The target was a MarR family transcriptional regulator from Pyrodictiaceae.

Target sequence: MFFKTKTWRNLPLEYLILEELERRGGRARDSELYEAISGQTSATFAELLKALMKLEMQGLVEVIVVKEDVREVRLARQTR

Starting antibody Fv, numbered sequentially along each chain: VH: EVQLVESGGGLVQPGGSLRLSCAASGFILIFARIHWVRQAPGKGLEWVGLILDILNFAIYDPKFQDRATISADNSKNTAYLQMNSLRAEDTAVYYCARYKSSIFDYWGQGTLVTVSS VL: DIQMTQSPSSLSASVGDRVTITCRASRDIKKYLNWYQQKPGKAPKVLIYYANKLHEGVPSRFSGSGSGTDYTLTISSLQPEDFATYYCLQHVIAHFTFGQGTKVEIK

All structures and effects on binding were computed, and none has been tested experimentally.

Trial 1 introduced heavy L55W in CDR-H2, where the leucine lay against target L55 and L60. The predicted effect on binding was unfavorable, and the starting antibody remained the working design. No reliable complex could be modeled, so the new contacts were unknown. Tryptophan may have been too bulky for this hydrophobic patch.

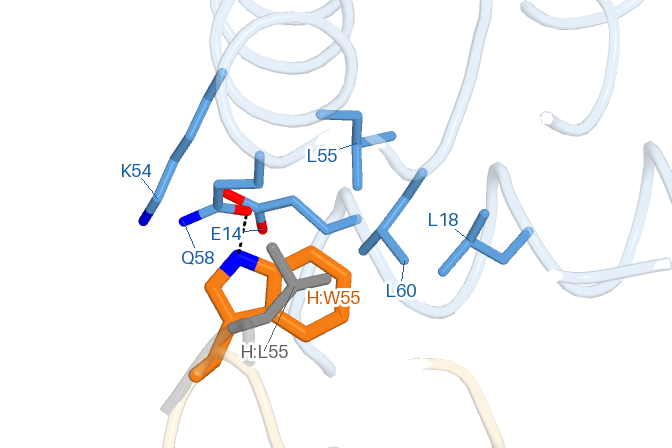
Heavy L55W near target L55, Q58 and L60, with the old side chain in gray, the new one in orange and target residues in blue. Each close-up shows one of several predicted models, with close polar atoms joined by dashes; a bond that most other predictions lack is treated as absent in the text.

Trial 2 tested heavy F31T in CDR-H1, replacing a ring that rested on target L60. The mutation was predicted to leave complex formation about unaffected and was not kept. Threonine only grazed target L60 and Q78, the antibody repositioned, and heavy Y99 lost contact with target E19. The ring appeared dispensable in this design.

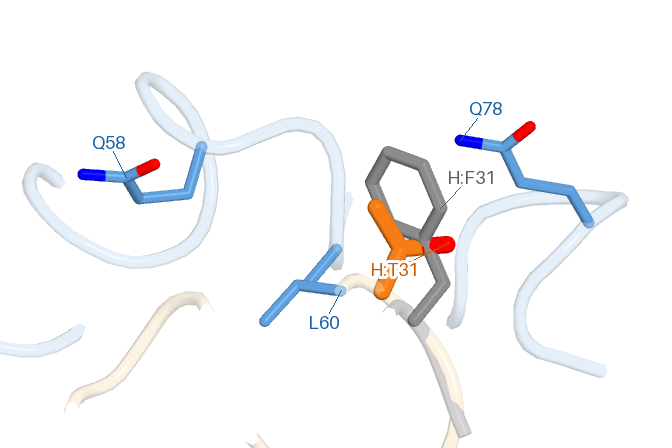
Heavy F31T with target Q58, L60 and Q78.

Trial 3 combined heavy L55I, heavy Y99W and light Y32H. Heavy L55 had touched target L55 and L60, heavy Y99 in CDR-H3 had hydrogen-bonded to target E19, and light Y32 in CDR-L1 had lain against target R23. Predicted affinity held, and the set was not adopted. In an altered pose, isoleucine met target E14, tryptophan preserved the E19 bond, and histidine made no lasting contact. Light H91 and V92 lost their backbone bonds to target R23, perhaps offset by new heavy-chain contacts with target L11, Y15 and T79.

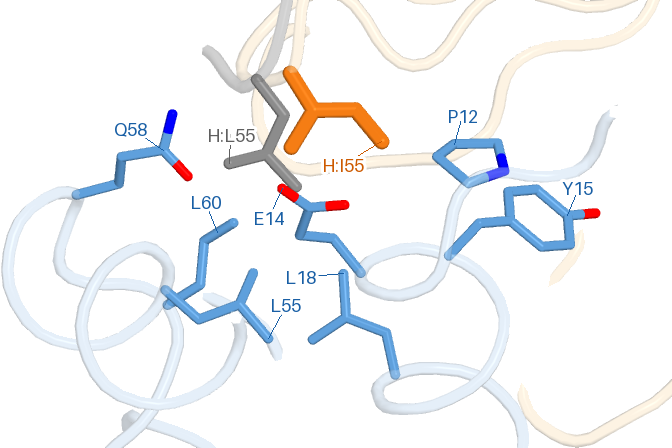
Heavy L55I with target E14, L55 and L60.

Trial 4 made heavy D53I at a CDR-H2 position without persistent target contact. With this mutation, modeled binding was maintained, and the working design was unchanged. Isoleucine also stayed clear of the target, so its hydrophobic surface presumably had little to offer. Heavy R33 gained contact with target L18, while heavy L55 parted from target L55.

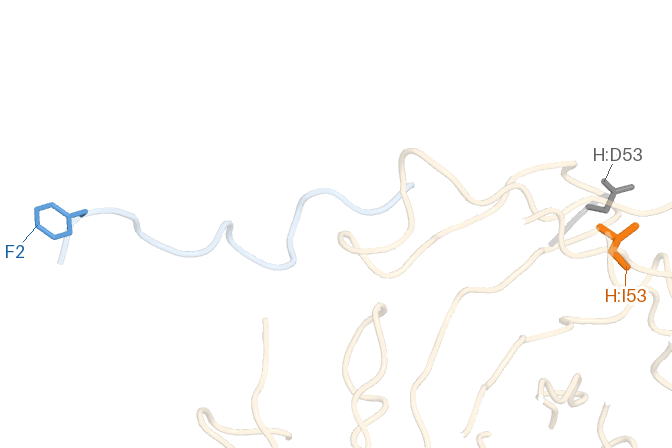
Heavy D53I with target F2.

Trial 5 joined heavy I51F, heavy Y99S and light F96E. The original residues had, respectively, touched target F2, hydrogen-bonded to target E19 and brushed target Y15. The predicted binding outlook was negative, and the set was discarded. No dependable pose emerged. Removing two aromatic rings and adding an acid near an acidic target helix may have been costly, but the mutations could not be judged separately.

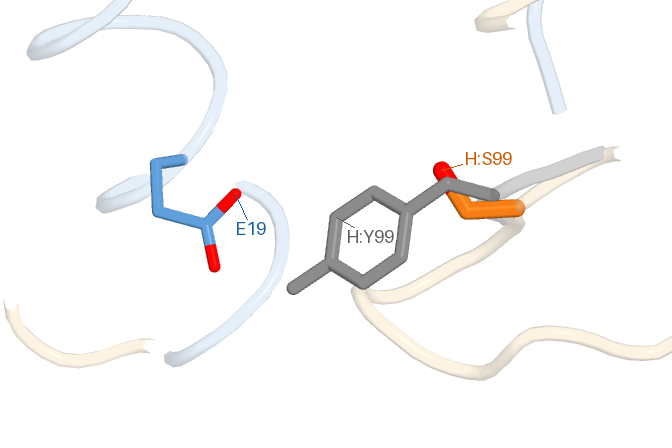
Heavy Y99S with target E19, the variant superimposed on the earlier design's pose.

Trial 6 examined light F96L in CDR-L3, whose ring only skimmed target Y15. On this prediction, binding would be little different, so phenylalanine was retained. Leucine did not engage the target. Heavy R33 and L52 gained contact with target Y15, possibly balancing the loss of heavy Y99's bond to target E19.

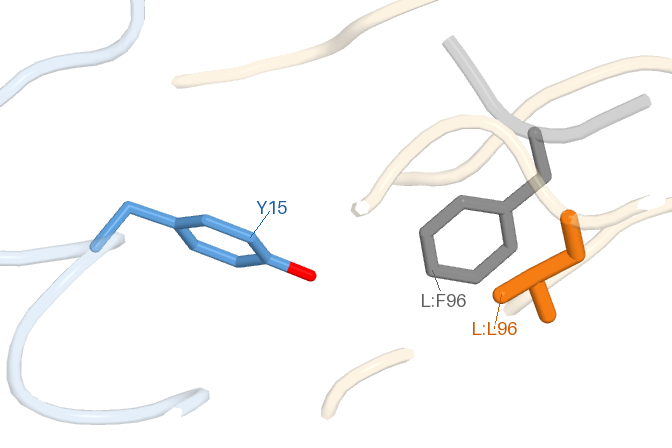
Light F96L with target Y15.

Trial 7 introduced heavy A58T in CDR-H2, where alanine shared a backbone hydrogen bond with target F3. The predicted effect was strongly favorable, and this variant became the working design. Threonine itself had no stable target contact, but the antibody settled differently. Heavy R33 and Y99 now lay against target Y15, and heavy H35 hydrogen-bonded to it. Heavy F57 left that tyrosine, and heavy R33 lost its salt bridge to target E19 while keeping the one to E22. The branched side chain may have acted indirectly, favoring a better overall fit over the bond to the target's N-terminal segment.

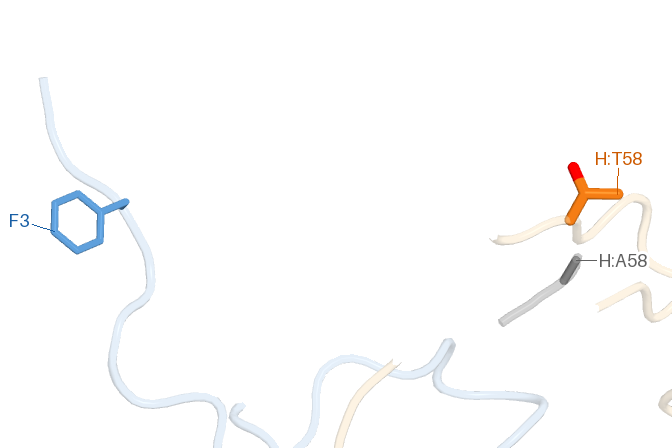
Heavy A58T with target F3.

Trial 8 combined heavy K100L with light A94Y and H95P. The CDR-H3 lysine had touched target E22 and R80 and hydrogen-bonded to the backbone of T79 and R80. In CDR-L3, the backbone of light A94 had bonded to target N10, whereas light H95 had no regular partner. The set was predicted to disfavor complex formation strongly and was dropped. Without a credible modeled complex, this trial could not show which mutation was responsible.

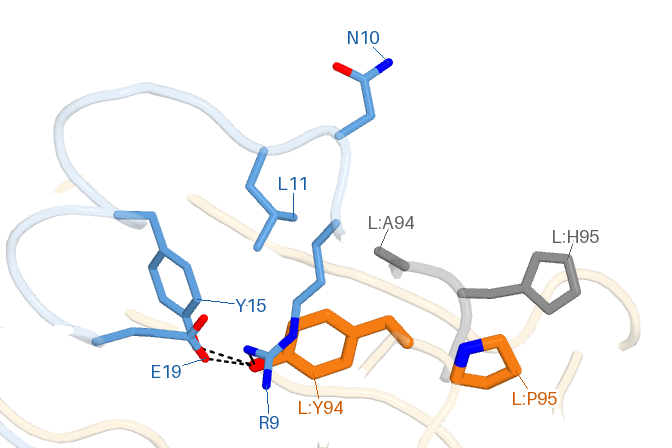
Light A94Y and H95P with target N10, L11 and Y15.

Trial 9 tested heavy R33Y, heavy I59Y and light D28W. The CDR-H1 arginine had lain against target Y15 and formed a salt bridge with E22, the isoleucine had touched target P12, and the aspartate had grazed target W8. Predicted affinity fell sharply, and none was kept. Each replacement retained the corresponding contact with target Y15, P12 or W8, but the salt bridge disappeared. Heavy H35 also lost its bond to target Y15, and heavy Y99 switched its bond from target E19 to Y15. Losing the positive charge opposite target E22 was a plausible cause, though it was not isolated.

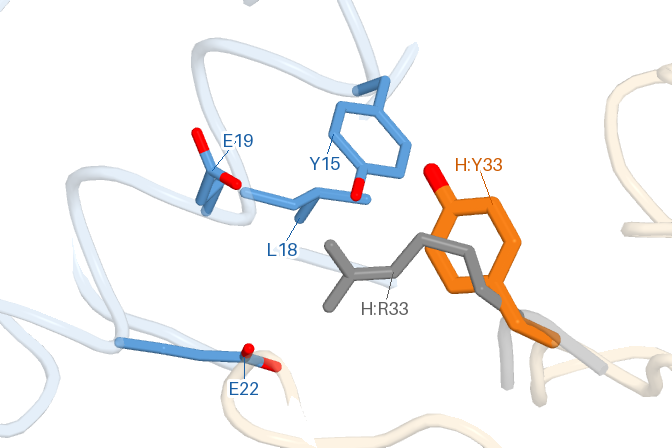
Heavy R33Y with target Y15, E19 and E22.

Trial 10 comprised heavy R33L, heavy Y99F and light Y32H. Heavy R33 and Y99 had both touched target Y15 while bonding to target E22 and E19, respectively. Light Y32 had rested on target W8 and R9 and hydrogen-bonded to Q40. With these applied, modeled binding was greatly reduced, and they were rejected. Leucine still touched target Y15, but phenylalanine and histidine made only glancing contacts with target Y15 and Q40. As in trial 9, a neutral residue at heavy 33 could not pair with the glutamate, and here the loss of both tyrosine hydroxyls may have added to the cost.

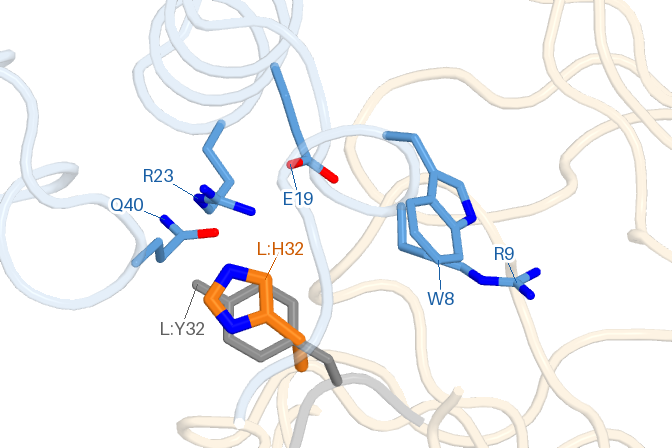
Light Y32H with target W8, R9 and Q40.

Trial 11 made light A94Y alone, at the alanine whose backbone bonded to target N10. The predicted outlook was strongly negative, and alanine was retained. Tyrosine reached target L11 and hydrogen-bonded to Y15, but the N10 bond was lost, as were the contacts of heavy H35 and Y99 with target Y15. The large ring probably disturbed a better arrangement than it created, and it could also have accounted for trial 8.

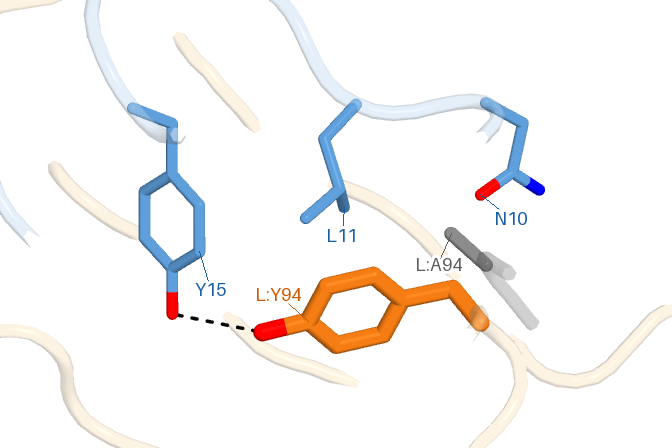
Light A94Y with target N10, L11 and Y15.

Trial 12 combined heavy L55K, heavy S101T and light Y32M. The leucine had touched target E14, K54, Q58 and L60, the CDR-H3 serine had bonded through its backbone to target E22, and the tyrosine had engaged target W8, R9 and Q40. On this prediction, binding would be about the same, and the set was not carried forward. Lysine formed a salt bridge with target E14 but approached the like charge of target K54, effects that may have canceled. Threonine kept the E22 bond, which needed no particular side chain, and methionine only brushed target R9 and E19.

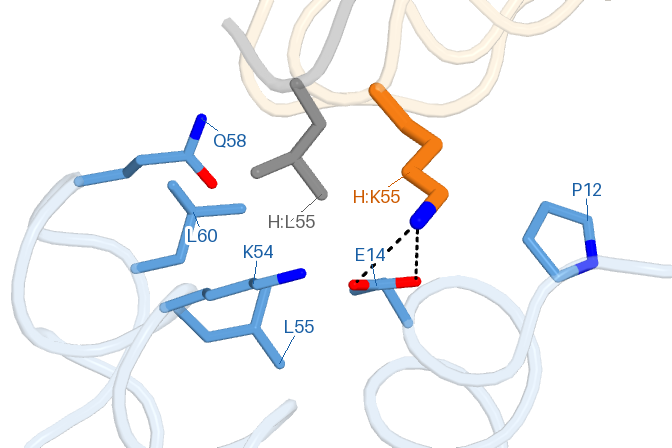
Heavy L55K with target E14, K54 and L60.

Trial 13 tested light I93M in CDR-L3, where isoleucine lay against target N10. The predicted effect was essentially null, and isoleucine stayed. Methionine made the same contact, suggesting that either medium-sized nonpolar side chain served.

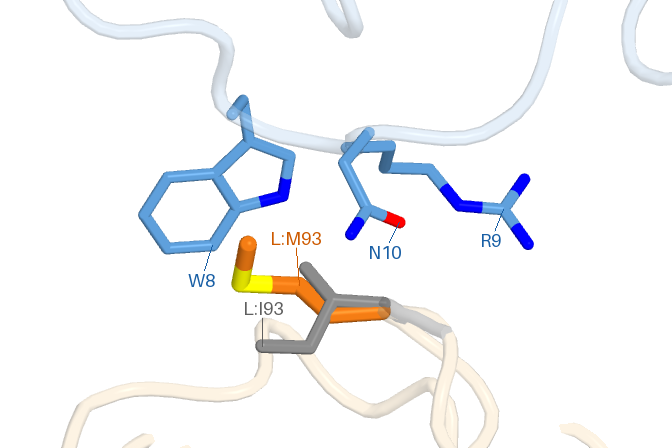
Light I93M with target W8, R9 and N10.

Trial 14 brought together heavy N56E, Y99W and K100L. The CDR-H2 asparagine had no consistent partner, the tyrosine had engaged target Y15 and E19, and the lysine had reached target E22, T79 and R80. The set was predicted to favor complex formation, and all three entered the working design. Glutamate remained off the target, tryptophan hydrogen-bonded to target Y15 as heavy H35 released it, and leucine touched only target E22. Heavy L55 regained target L55, while light Y32 lost its bond to target Q40. Tryptophan may have suited target Y15 by pairing a broad ring with a hydrogen-bond donor, but it had accompanied no gain in trial 3, and no single mutation could be credited.

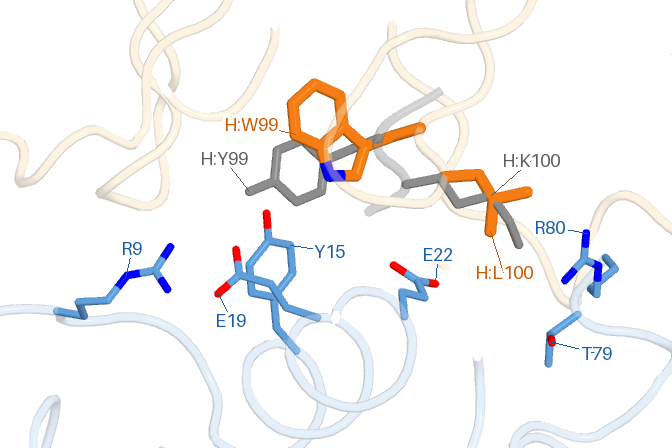
Heavy K100L and Y99W with target Y15, E19, E22 and R80.

Trial 15 introduced light H95P alone, at a CDR-L3 position that did not steadily touch the target. Predicted affinity rose, and the mutation joined the working design. Proline made no contact of its own, but the nearby light I93 and F96 gained contacts with target N10 and L11. Heavy I59 also met target P12, while heavy L100 eased away from target E22. Proline probably restrained the loop in a useful shape, a benefit that light A94Y may have masked in trial 8.

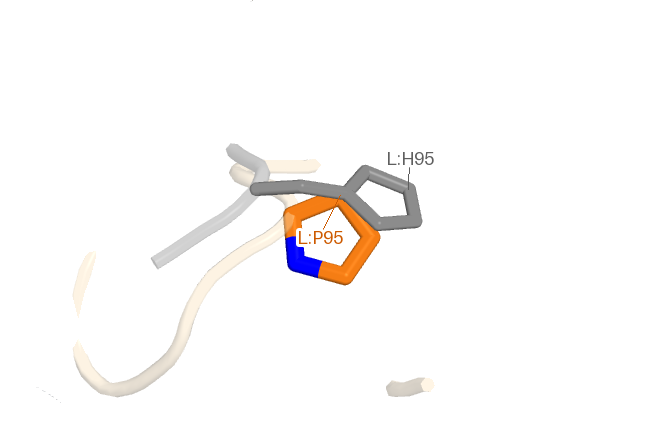
Light H95P, with no target residue close enough to be drawn.

Trial 16 combined heavy L100H with light H91N and A94Y. The leucine had only skirted target E22, T79 and R80, while the backbones of light H91 and A94 had bonded to target R9 and N10. With these applied, modeled binding was much reduced, and they were discarded. The antibody moved, with histidine bonding to the backbone of target T79 and R80, the asparagine backbone to R23, and tyrosine to Y15 and E19. The bonds to target R9 and N10 were lost, as was that from heavy W99 to target Y15. Given trial 11, crowding by light Y94 was the likeliest cause.

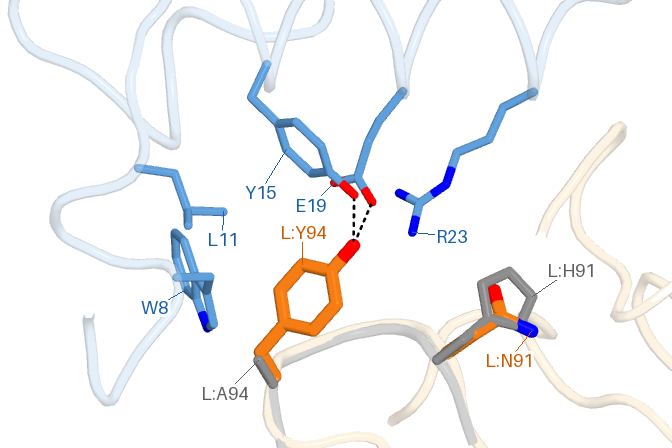
Light A94Y and H91N with target L11, Y15, E19 and R23, the old binder superimposed on the new pose.

Trial 17 tested light K30M in CDR-L1, where lysine lay along target W8. The predicted outlook was neutral, and the mutation was not adopted. Methionine touched target R9 instead. Light Y32 and V92 lost contact with target W8, perhaps compensated by hydrogen bonds from light D28 to target T7 and light Y32 to target Q40.

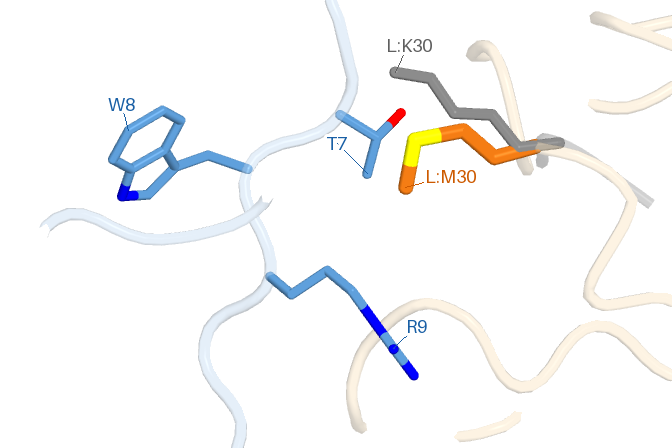
Light K30M with target T7, W8 and R9.

Trial 18 made light R27N at a CDR-L1 position then lacking a stable target contact. On this prediction, binding would be scarcely different, and arginine was retained. Asparagine likewise stayed off the target, which probably explained the tolerance, although light Y32 lost contact with target W8.

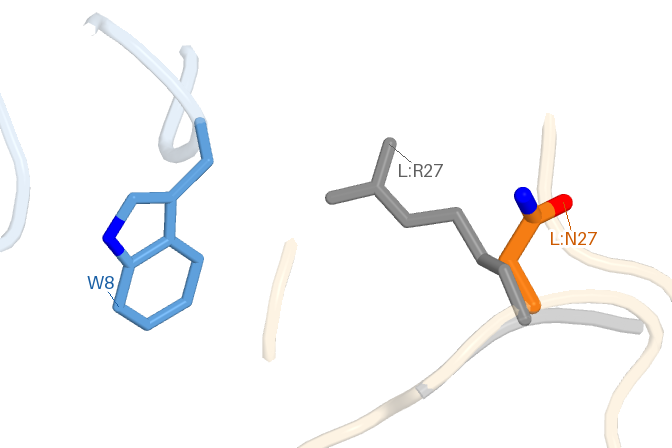
Light R27N with target W8.

The best design was that of trial 15, carrying heavy N56E, A58T, Y99W and K100L and light H95P. Its interface was modeled with confidence, and its predicted binding was far better than that of the starting antibody.

Final sequence: VH: EVQLVESGGGLVQPGGSLRLSCAASGFILIFARIHWVRQAPGKGLEWVGLILDILEFTIYDPKFQDRATISADNSKNTAYLQMNSLRAEDTAVYYCARWLSSIFDYWGQGTLVTVSS VL: DIQMTQSPSSLSASVGDRVTITCRASRDIKKYLNWYQQKPGKAPKVLIYYANKLHEGVPSRFSGSGSGTDYTLTISSLQPEDFATYYCLQHVIAPFTFGQGTKVEIK

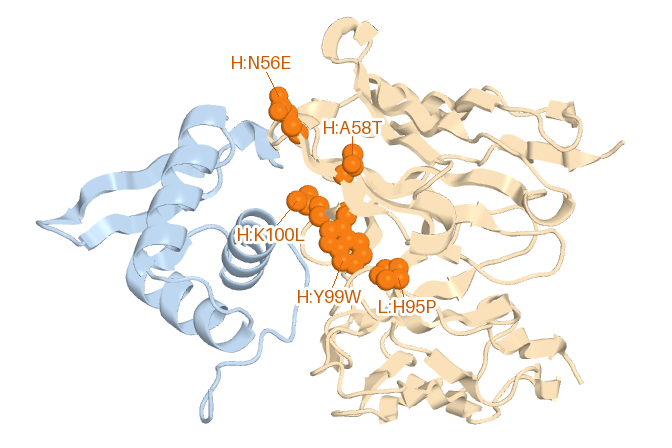
The final complex, with the target in pale blue, the binder in pale orange and side chains that differ from the start as orange spheres.

Overall, the predictions favored a binder centered on the target helix bearing Y15 and E22. Arginine at heavy 33 touched the former and paired with the latter, heavy W99 hydrogen-bonded to target Y15, and the heavy S101 backbone bonded to target E22. Nonpolar heavy F31, I54 and L55 covered the patch around target L60, while heavy F57 and I59 met target P12. The light chain held the target's W8 to L11 loop through backbone bonds from H91, V92 and A94 and side-chain contacts from K30, Y32, I93 and F96. Threonine at heavy 58 and proline at light 95 were favored without touching the target, apparently by shaping the fit.

The predictions disfavored tyrosine in place of the small light A94, despite its added contacts, and tryptophan at heavy 55. Less certainly, because these mutations came only in combinations, they argued against removing the positive charge at heavy 33 or placing serine or phenylalanine, rather than a hydrogen-bonding aromatic residue, at heavy 99.